Our target is a putative sorbitol PTS EIIA protein from Staphylococcaceae: MYKTIIKEFGSMASAFKEDNLFVLFGTSAPEELKDISYIHEVQESNTNFNLNKVSKLIVNDKEFEVEKVGSEAHGNLIELGHISVYLNNNDILPGAISIKGSELPDLDKGDILIFE

The starting nanobody, numbered sequentially along its chain, is this: QVQLVESGGGLVQAGGSLRLSCAASGLTSSKNAMAWFRRAPGKEREFVAAITLSDGSTYYADSVKGRFTISRDHAKNTVSLQMNSLRPEDTAVYYCAALPVAATKYISYPDIYPYWGQGTRVTVSA

Predicted structure:
């Protein structure tokens, strides 16, 4: 289980919803990447957390099935807080996951995301 | 709406050359980087080359340095990849990608690029 909270986001972060994508980055994100990212701060994480074993993403109370995890996604999430979340995509980037659903959730400051 | 359209792929013998082009439309930021990535069968996308459109700085993967040249055409908002001395291991689908920010130390990381083309196939025969 990995639980995190949205602290801030760039002016372009929400625009990528039209491309079925949103981008998370930790608080150490370079300034130039903050413009396109939702910046989050980890609240709780199990010591044995492994993104490759995650089956769902929970945004507040909405659940989404995680259907694919990229080969670099776990490492990037742990080291940088970086992950790209695609909707219904079988051809994702190494640092990305794909979730199943009709549309991506809207994200705002204070929203809680849980990977489990 | 951002659109990236690659062209110039094809079949070529080892030692030969190809020139790929990527036409970009709809980029609204004045701070853009454009890059080429490639994906061989059964592999993840890997970085090939990038150029920052603000100052023309270029970046290359070690495996292509000295053989490939990335360049831009200011007038047409187009980025090109000249590929010389091609090898069978260069066989892949080549993707154009765009990032609406200034240069970053992560420029070779595919997962930071929000915009992607459909790809163009390059086959290098022995």
């Amino acid at each position: 289980m990995y639980k995190t909270i949205i602290k801030e986001f760039g002016s372009m972060a929400s625009a990528f919803k039209e491309d079925n994508l949103f981008v998370l980055f930790g608080t150490s994100a370079p300034e130039e990447l903050k413009d396109i990212s939702y910046i989050h701060e980890v609240q709780e994480s199990n010591t044995n957390f492994n993104l490759n074993k995650v089956s769902k993403l929970i945004v507040n109370d909405k659940e989404f099935e995680v259907e694919k995890v990229g080969s670099e996604a776990h490492g990037n999430l742990i080291e940088l807080g970086h992950i790209s979340v695609y909707l219904n995509n079988n051809d994702i980037l190494p640092g990305a996951i794909s979730i199943k659903g009709s549309e991506l959730p809207d994200l705002d400051k204070g929203d809680i995301l849980i990977f489990e | 709406q951002v659109q990236l359209v690659e062209s110039g792929g094809g079949l070529v013998q080892a030692g030969g050359s190809l020139r790929l082009s990527c036409a970009a439309s709809g980029l609204t930021s004045s701070k853009n980087a454009m890059a080429w990535f490639r994906r061989a069968p059964g592999k993840e996308r890997e970085f090939v080359a990038a150029i920052t459109l603000s100052d023309g700085s270029t970046y290359y993967a070690d495996s292509v340095k000295g053989r490939f040249t990335i360049s831009r055409d200011h007038a047409k908002n187009t980025v090109s990849l000249q590929m010389n001395s091609l090898r069978p291991e260069d066989t892949a689908v080549y993707y154009c990608a765009a990032l609406p920010v200034a240069a970053t130390k992560y420029i070779s990381y595919p997962d930071i690029y929000p915009y992607w083309g459909q790809g163009t196939r390059v086959t290098v025969s022995a």

Every structure and binding effect described here is predicted by computation, and none is measured at the bench.

We begin with Pro114→Asp, in the binder's CDR3 loop, where the proline rests against Phe16 on a target helix. Predicted affinity falls. The mutant has no reliable placement on the target, so we have no new contacts to read, but a charged carboxylate is probably a poor substitute for a nonpolar ring beside phenylalanine. The starting design remains our best so far, the incumbent.

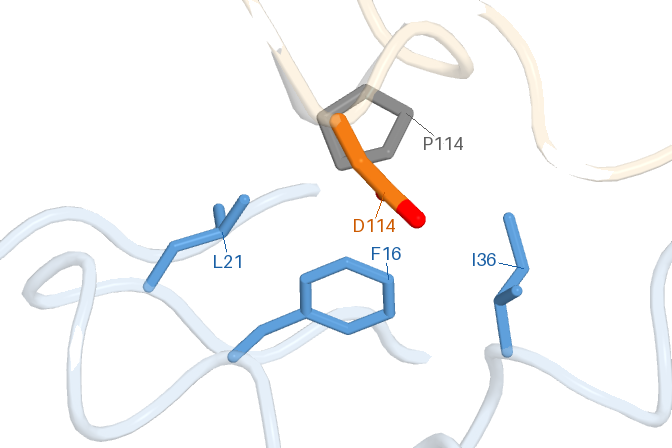
Pro114→Asp is laid onto the incumbent's pose, with the old side chain gray, the new one orange, and target residues Phe16, Leu21 and Ile36 blue. Dashes in these pictures mark polar contacts in a single prediction; the text goes by what most predictions agree on, which may be fewer bonds.

Nearby in CDR3, Ile112→Gln replaces a side chain that touches Leu33, on another target helix. This swap is expected to reduce affinity. No convincing complex emerges, perhaps because a polar amide cannot replace the hydrophobic contact between isoleucine and leucine.

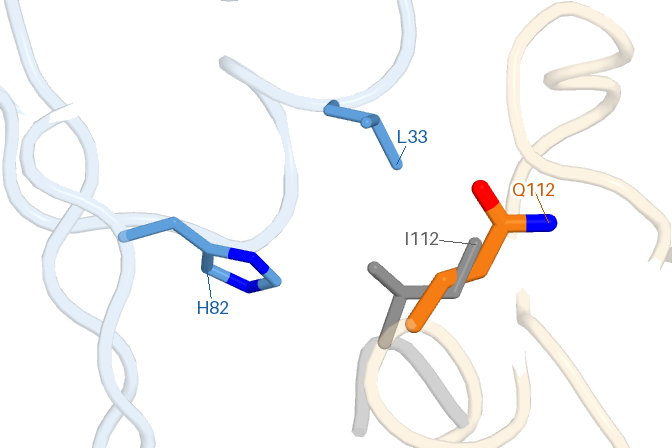
Ile112→Gln is shown with the target's Leu33 and His82.

Now take Ala103→Lys, at a CDR3 position that only grazes the target's Glu32. Predicted binding is essentially unchanged, and the incumbent stays. You might expect a salt bridge, but the lysine hardly engages Glu32 either. Apparently, having an opposite charge nearby is not enough.

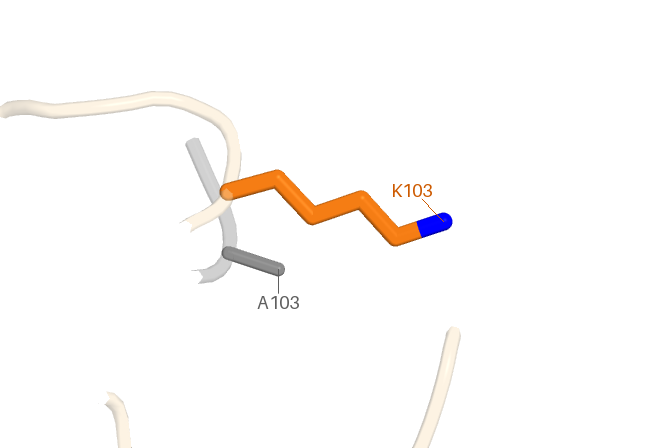
Ala103→Lys appears with no target residue close enough to draw.

With Asp111→Arg, we change a CDR3 residue that hydrogen-bonds to the target's Asn76, makes a backbone hydrogen bond with its Ser84, and lies against its Gly95. Predicted binding is weaker. The mutant's position is uncertain, and either arginine's length or its reversed charge could be responsible.

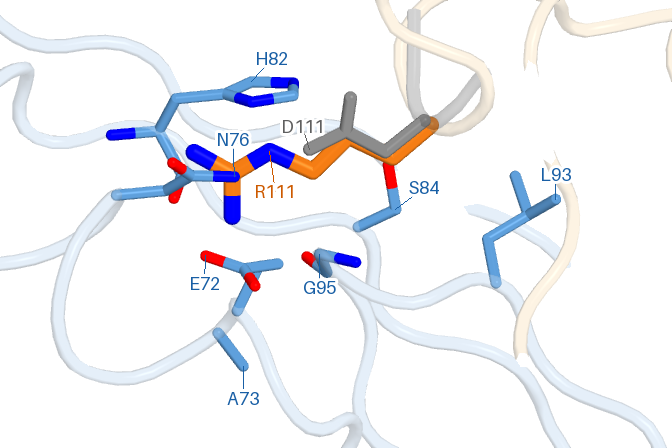
Asp111→Arg is laid onto the incumbent's pose among target residues including Asn76, His82, Ser84 and Gly95.

Asp111→Ile puts a branched hydrocarbon in place of that same aspartate, beside the target's Asn76, Ser84 and Gly95. Predicted affinity falls here too, with no dependable pose. Since isoleucine is neutral, positive charge cannot explain both results; the site seems to prefer a small, polar, acidic side chain.

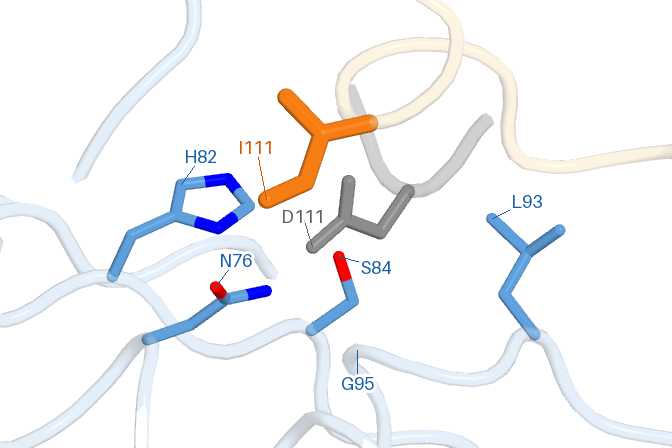
Asp111→Ile is shown with the target's Asn76, His82, Ser84, Leu93 and Gly95.

At the end of CDR3, Tyr115→Leu exchanges an aromatic residue that leans on the target's Phe16. Predicted affinity rises, and this mutant becomes the incumbent. Leucine keeps the Phe16 contact, while the binder's Asp111 loses its hydrogen bond to the target's Asn76. A smaller, wholly nonpolar side chain may fit the ring more comfortably, though the contacts alone don't explain the gain.

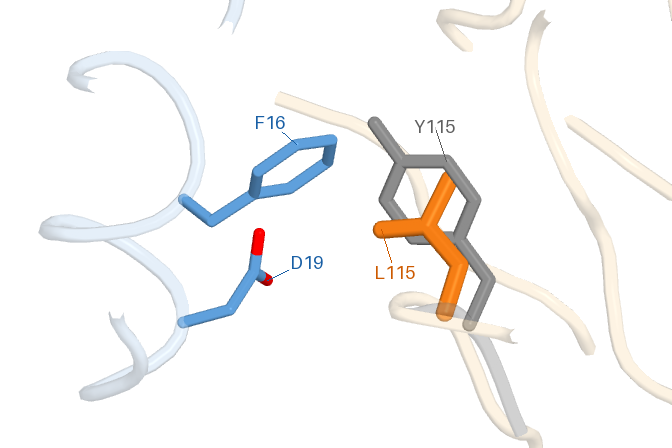
Tyr115→Leu is shown beside the target's Phe16 and Asp19.

Carrying Leu115 forward, we come to Pro114→Phe. In the incumbent, this proline touches both Phe16 and Ile36 of the target. Predicted binding is much weaker. The mutant finds no settled pose, which suggests that a large aromatic ring crowds the site, or that the loop needs proline's restricted backbone.

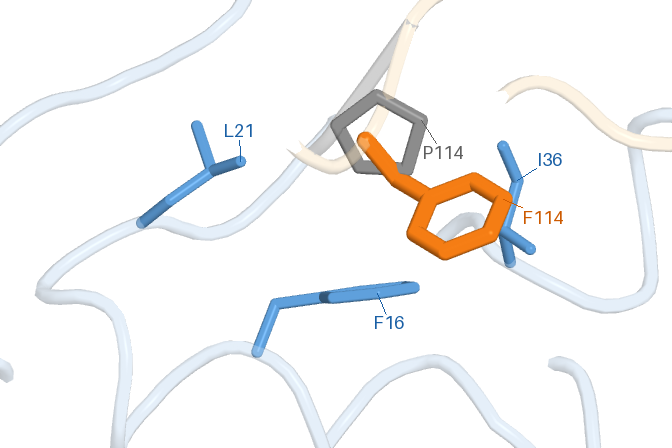
Pro114→Phe is laid onto the incumbent's pose near the target's Phe16, Leu21 and Ile36.

Thr104→Ile alters a CDR3 residue that sits against the target's Glu32 and hydrogen-bonds to it. The swap is expected to reduce affinity sharply. We get no trustworthy complex. Isoleucine keeps threonine's branching but trades its hydroxyl for extra hydrocarbon, plausibly a poor exchange beside a carboxylate.

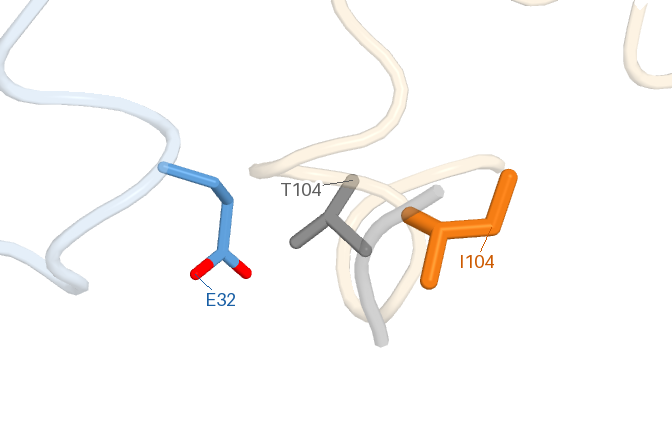
Thr104→Ile is laid onto the incumbent's pose beside the target's Glu32.

In Pro114→Leu, an aliphatic side chain replaces the ring that meets the target's Phe16 and Ile36. Predicted affinity falls steeply, and the binding pose is unresolved. Acidic, aromatic and aliphatic replacements have all lost ground, so what matters is probably proline's compact shape or its hold on the backbone.

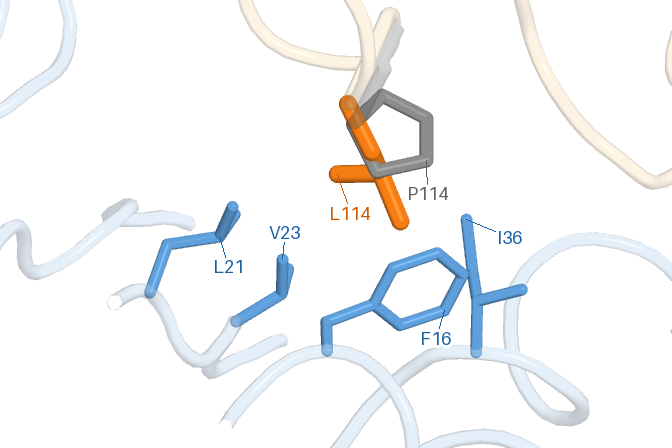
Pro114→Leu is shown with the target's Phe16, Leu21, Val23 and Ile36.

Consider Ala102→Glu, where the CDR3 alanine just brushes the target's Glu32. Predicted binding is much stronger, and Glu102 joins Leu115 in the incumbent. The glutamate itself still scarcely meets Glu32, but contacts shift around it. The binder's Ala103, Lys105 and Tyr106 pick up contacts with the target's Leu33, Pro30 and Leu80, respectively. Meanwhile, the binder's Thr104 gives up both its hydrogen bond and its packing with Glu32, and framework Glu44 leaves the target's Pro94. The benefit therefore looks indirect, perhaps from a reseating of the loop.

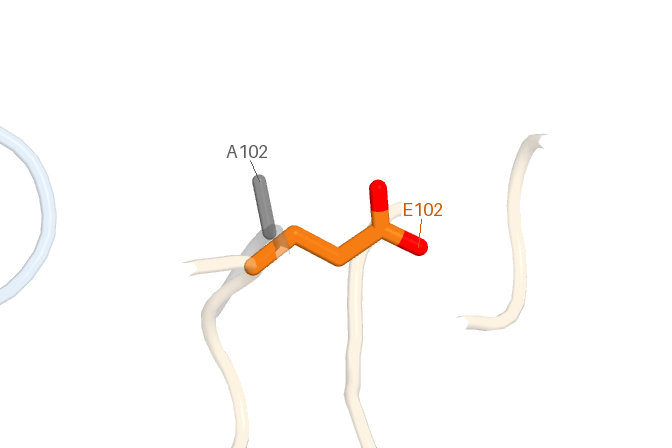
Ala102→Glu appears with no target residue near enough to include.

Next door, Val101→Tyr replaces a side chain nestled against the target's Glu32. We see a large fall in predicted affinity. The mutant cannot be placed with confidence, possibly because tyrosine needs more room than valine has against that helix.

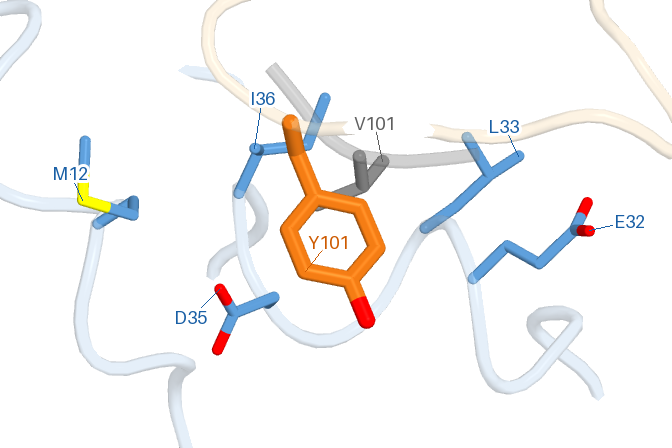
Val101→Tyr is shown with the target's Met12, Glu32, Leu33, Asp35 and Ile36.

Tyr109→Met changes a CDR3 residue that has no consistent contact with the target. This swap is expected to enhance affinity, and the incumbent takes it on. Methionine settles against the target's Leu80 and His82, and the binder's Asp111 gains a backbone hydrogen bond with that histidine. A flexible side chain can probably follow a surface that the rigid ring fits poorly.

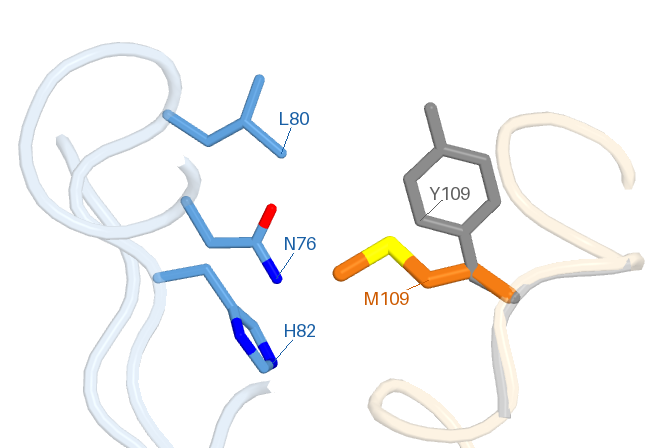
Tyr109→Met is shown with the target's Asn76, Leu80 and His82.

Another CDR3 tyrosine changes in Tyr113→Val; this one makes only glancing contact with the target's Leu93. Predicted binding is far weaker, and no clear pose remains. So faint a contact doesn't account for the loss. The tyrosine may instead support the shape of the binder's own loop.

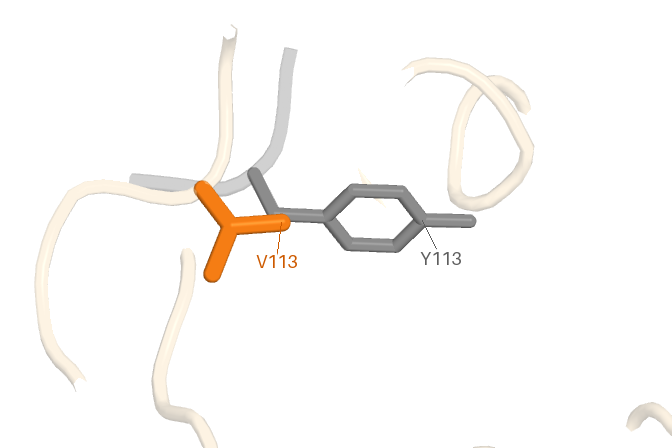
Tyr113→Val appears without target residues, none being close enough to draw.

We return to the CDR3 aspartate with Asp111→Met. In the incumbent, it lies against the target's Pro94 and Gly95, hydrogen-bonds to that glycine's backbone, and makes a backbone hydrogen bond with the target's His82. Predicted affinity falls a long way. Methionine keeps the His82 bond and touches the target's Asn76, Leu80 and His82, but leaves Pro94 and Gly95.

Elsewhere, the binder's Val2 and Pro114 gain backbone hydrogen bonds with the target's Asp19 and Tyr86, respectively, and its Leu115 reaches Asp19 too. Its Leu99, Val101 and Lys105, however, lose the target's Leu33, Glu32 and Pro30. Together with the arginine and isoleucine mutants, this suggests that aspartate positions the loop in a way these new contacts cannot make up for.

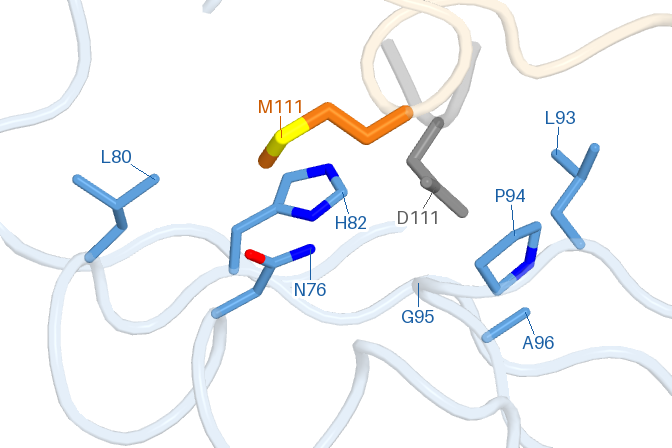
Asp111→Met is shown among target residues including Asn76, Leu80, His82, Pro94 and Gly95.

Pro100→Phe replaces a CDR3 proline tucked against the target's Met12 and Phe16. The swap is expected to reduce affinity greatly. There is no reliable complex to inspect, but although the surroundings are nonpolar, phenylalanine may be too bulky, or may free a backbone that proline holds in place.

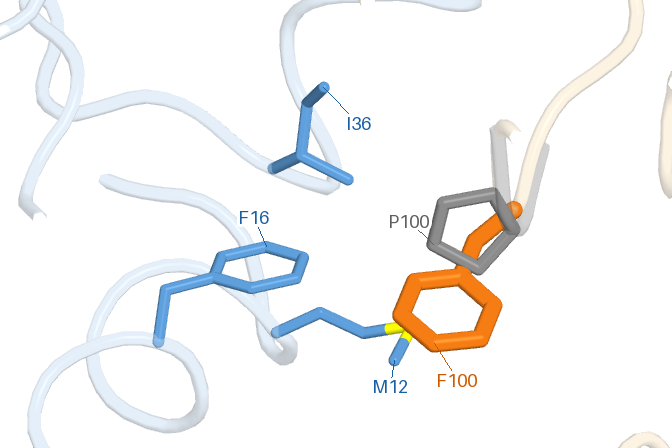
Pro100→Phe is shown with the target's Met12, Phe16 and Ile36.

Our best design, then, carries Tyr115→Leu, Ala102→Glu and Tyr109→Met. Its predicted binding is much stronger than the starting nanobody's, and its interface is modelled with confidence.

Here is its sequence: QVQLVESGGGLVQAGGSLRLSCAASGLTSSKNAMAWFRRAPGKEREFVAAITLSDGSTYYADSVKGRFTISRDHAKNTVSLQMNSLRPEDTAVYYCAALPVEATKYISMPDIYPLWGQGTRVTVSA

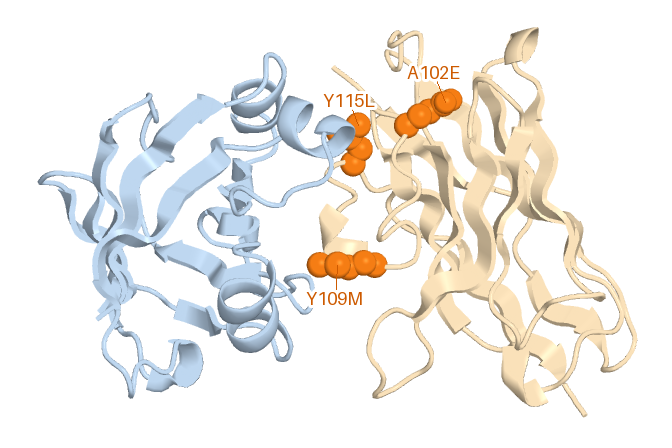
The whole final complex shows the target in pale blue, the binder in pale orange, and the side chains that differ from the start as orange spheres.

So what does this target want? The predictions favor a CDR3 that brings modestly sized nonpolar side chains to the target's helices: Pro100 against Met12 and Phe16, Pro114 against Phe16 and Ile36, Leu115 against Phe16, and Ile112 against Leu33. They favor flexible Met109 beside the target's Leu80 and His82, and short, acidic Asp111 bonding to the backbone of its Gly95. The binder's Glu102 and Tyr113 are also preferred, despite hardly touching the target.

Around this core, the binder's Tyr106 meets the target's Phe25, Pro30 and Leu80. From the framework, Arg39 forms a salt bridge with the target's Asp91, while Arg45 and Trp116 cover its Leu93, though no mutant tests these positions.

The predictions argue against aromatic bulk at binder positions 100 and 101, a polar amide at 112, and replacing Asp111 or Pro114. They also disfavor isoleucine at 104, at least before Glu102 is present, and they caution against assuming that a residue with little target contact is free to change.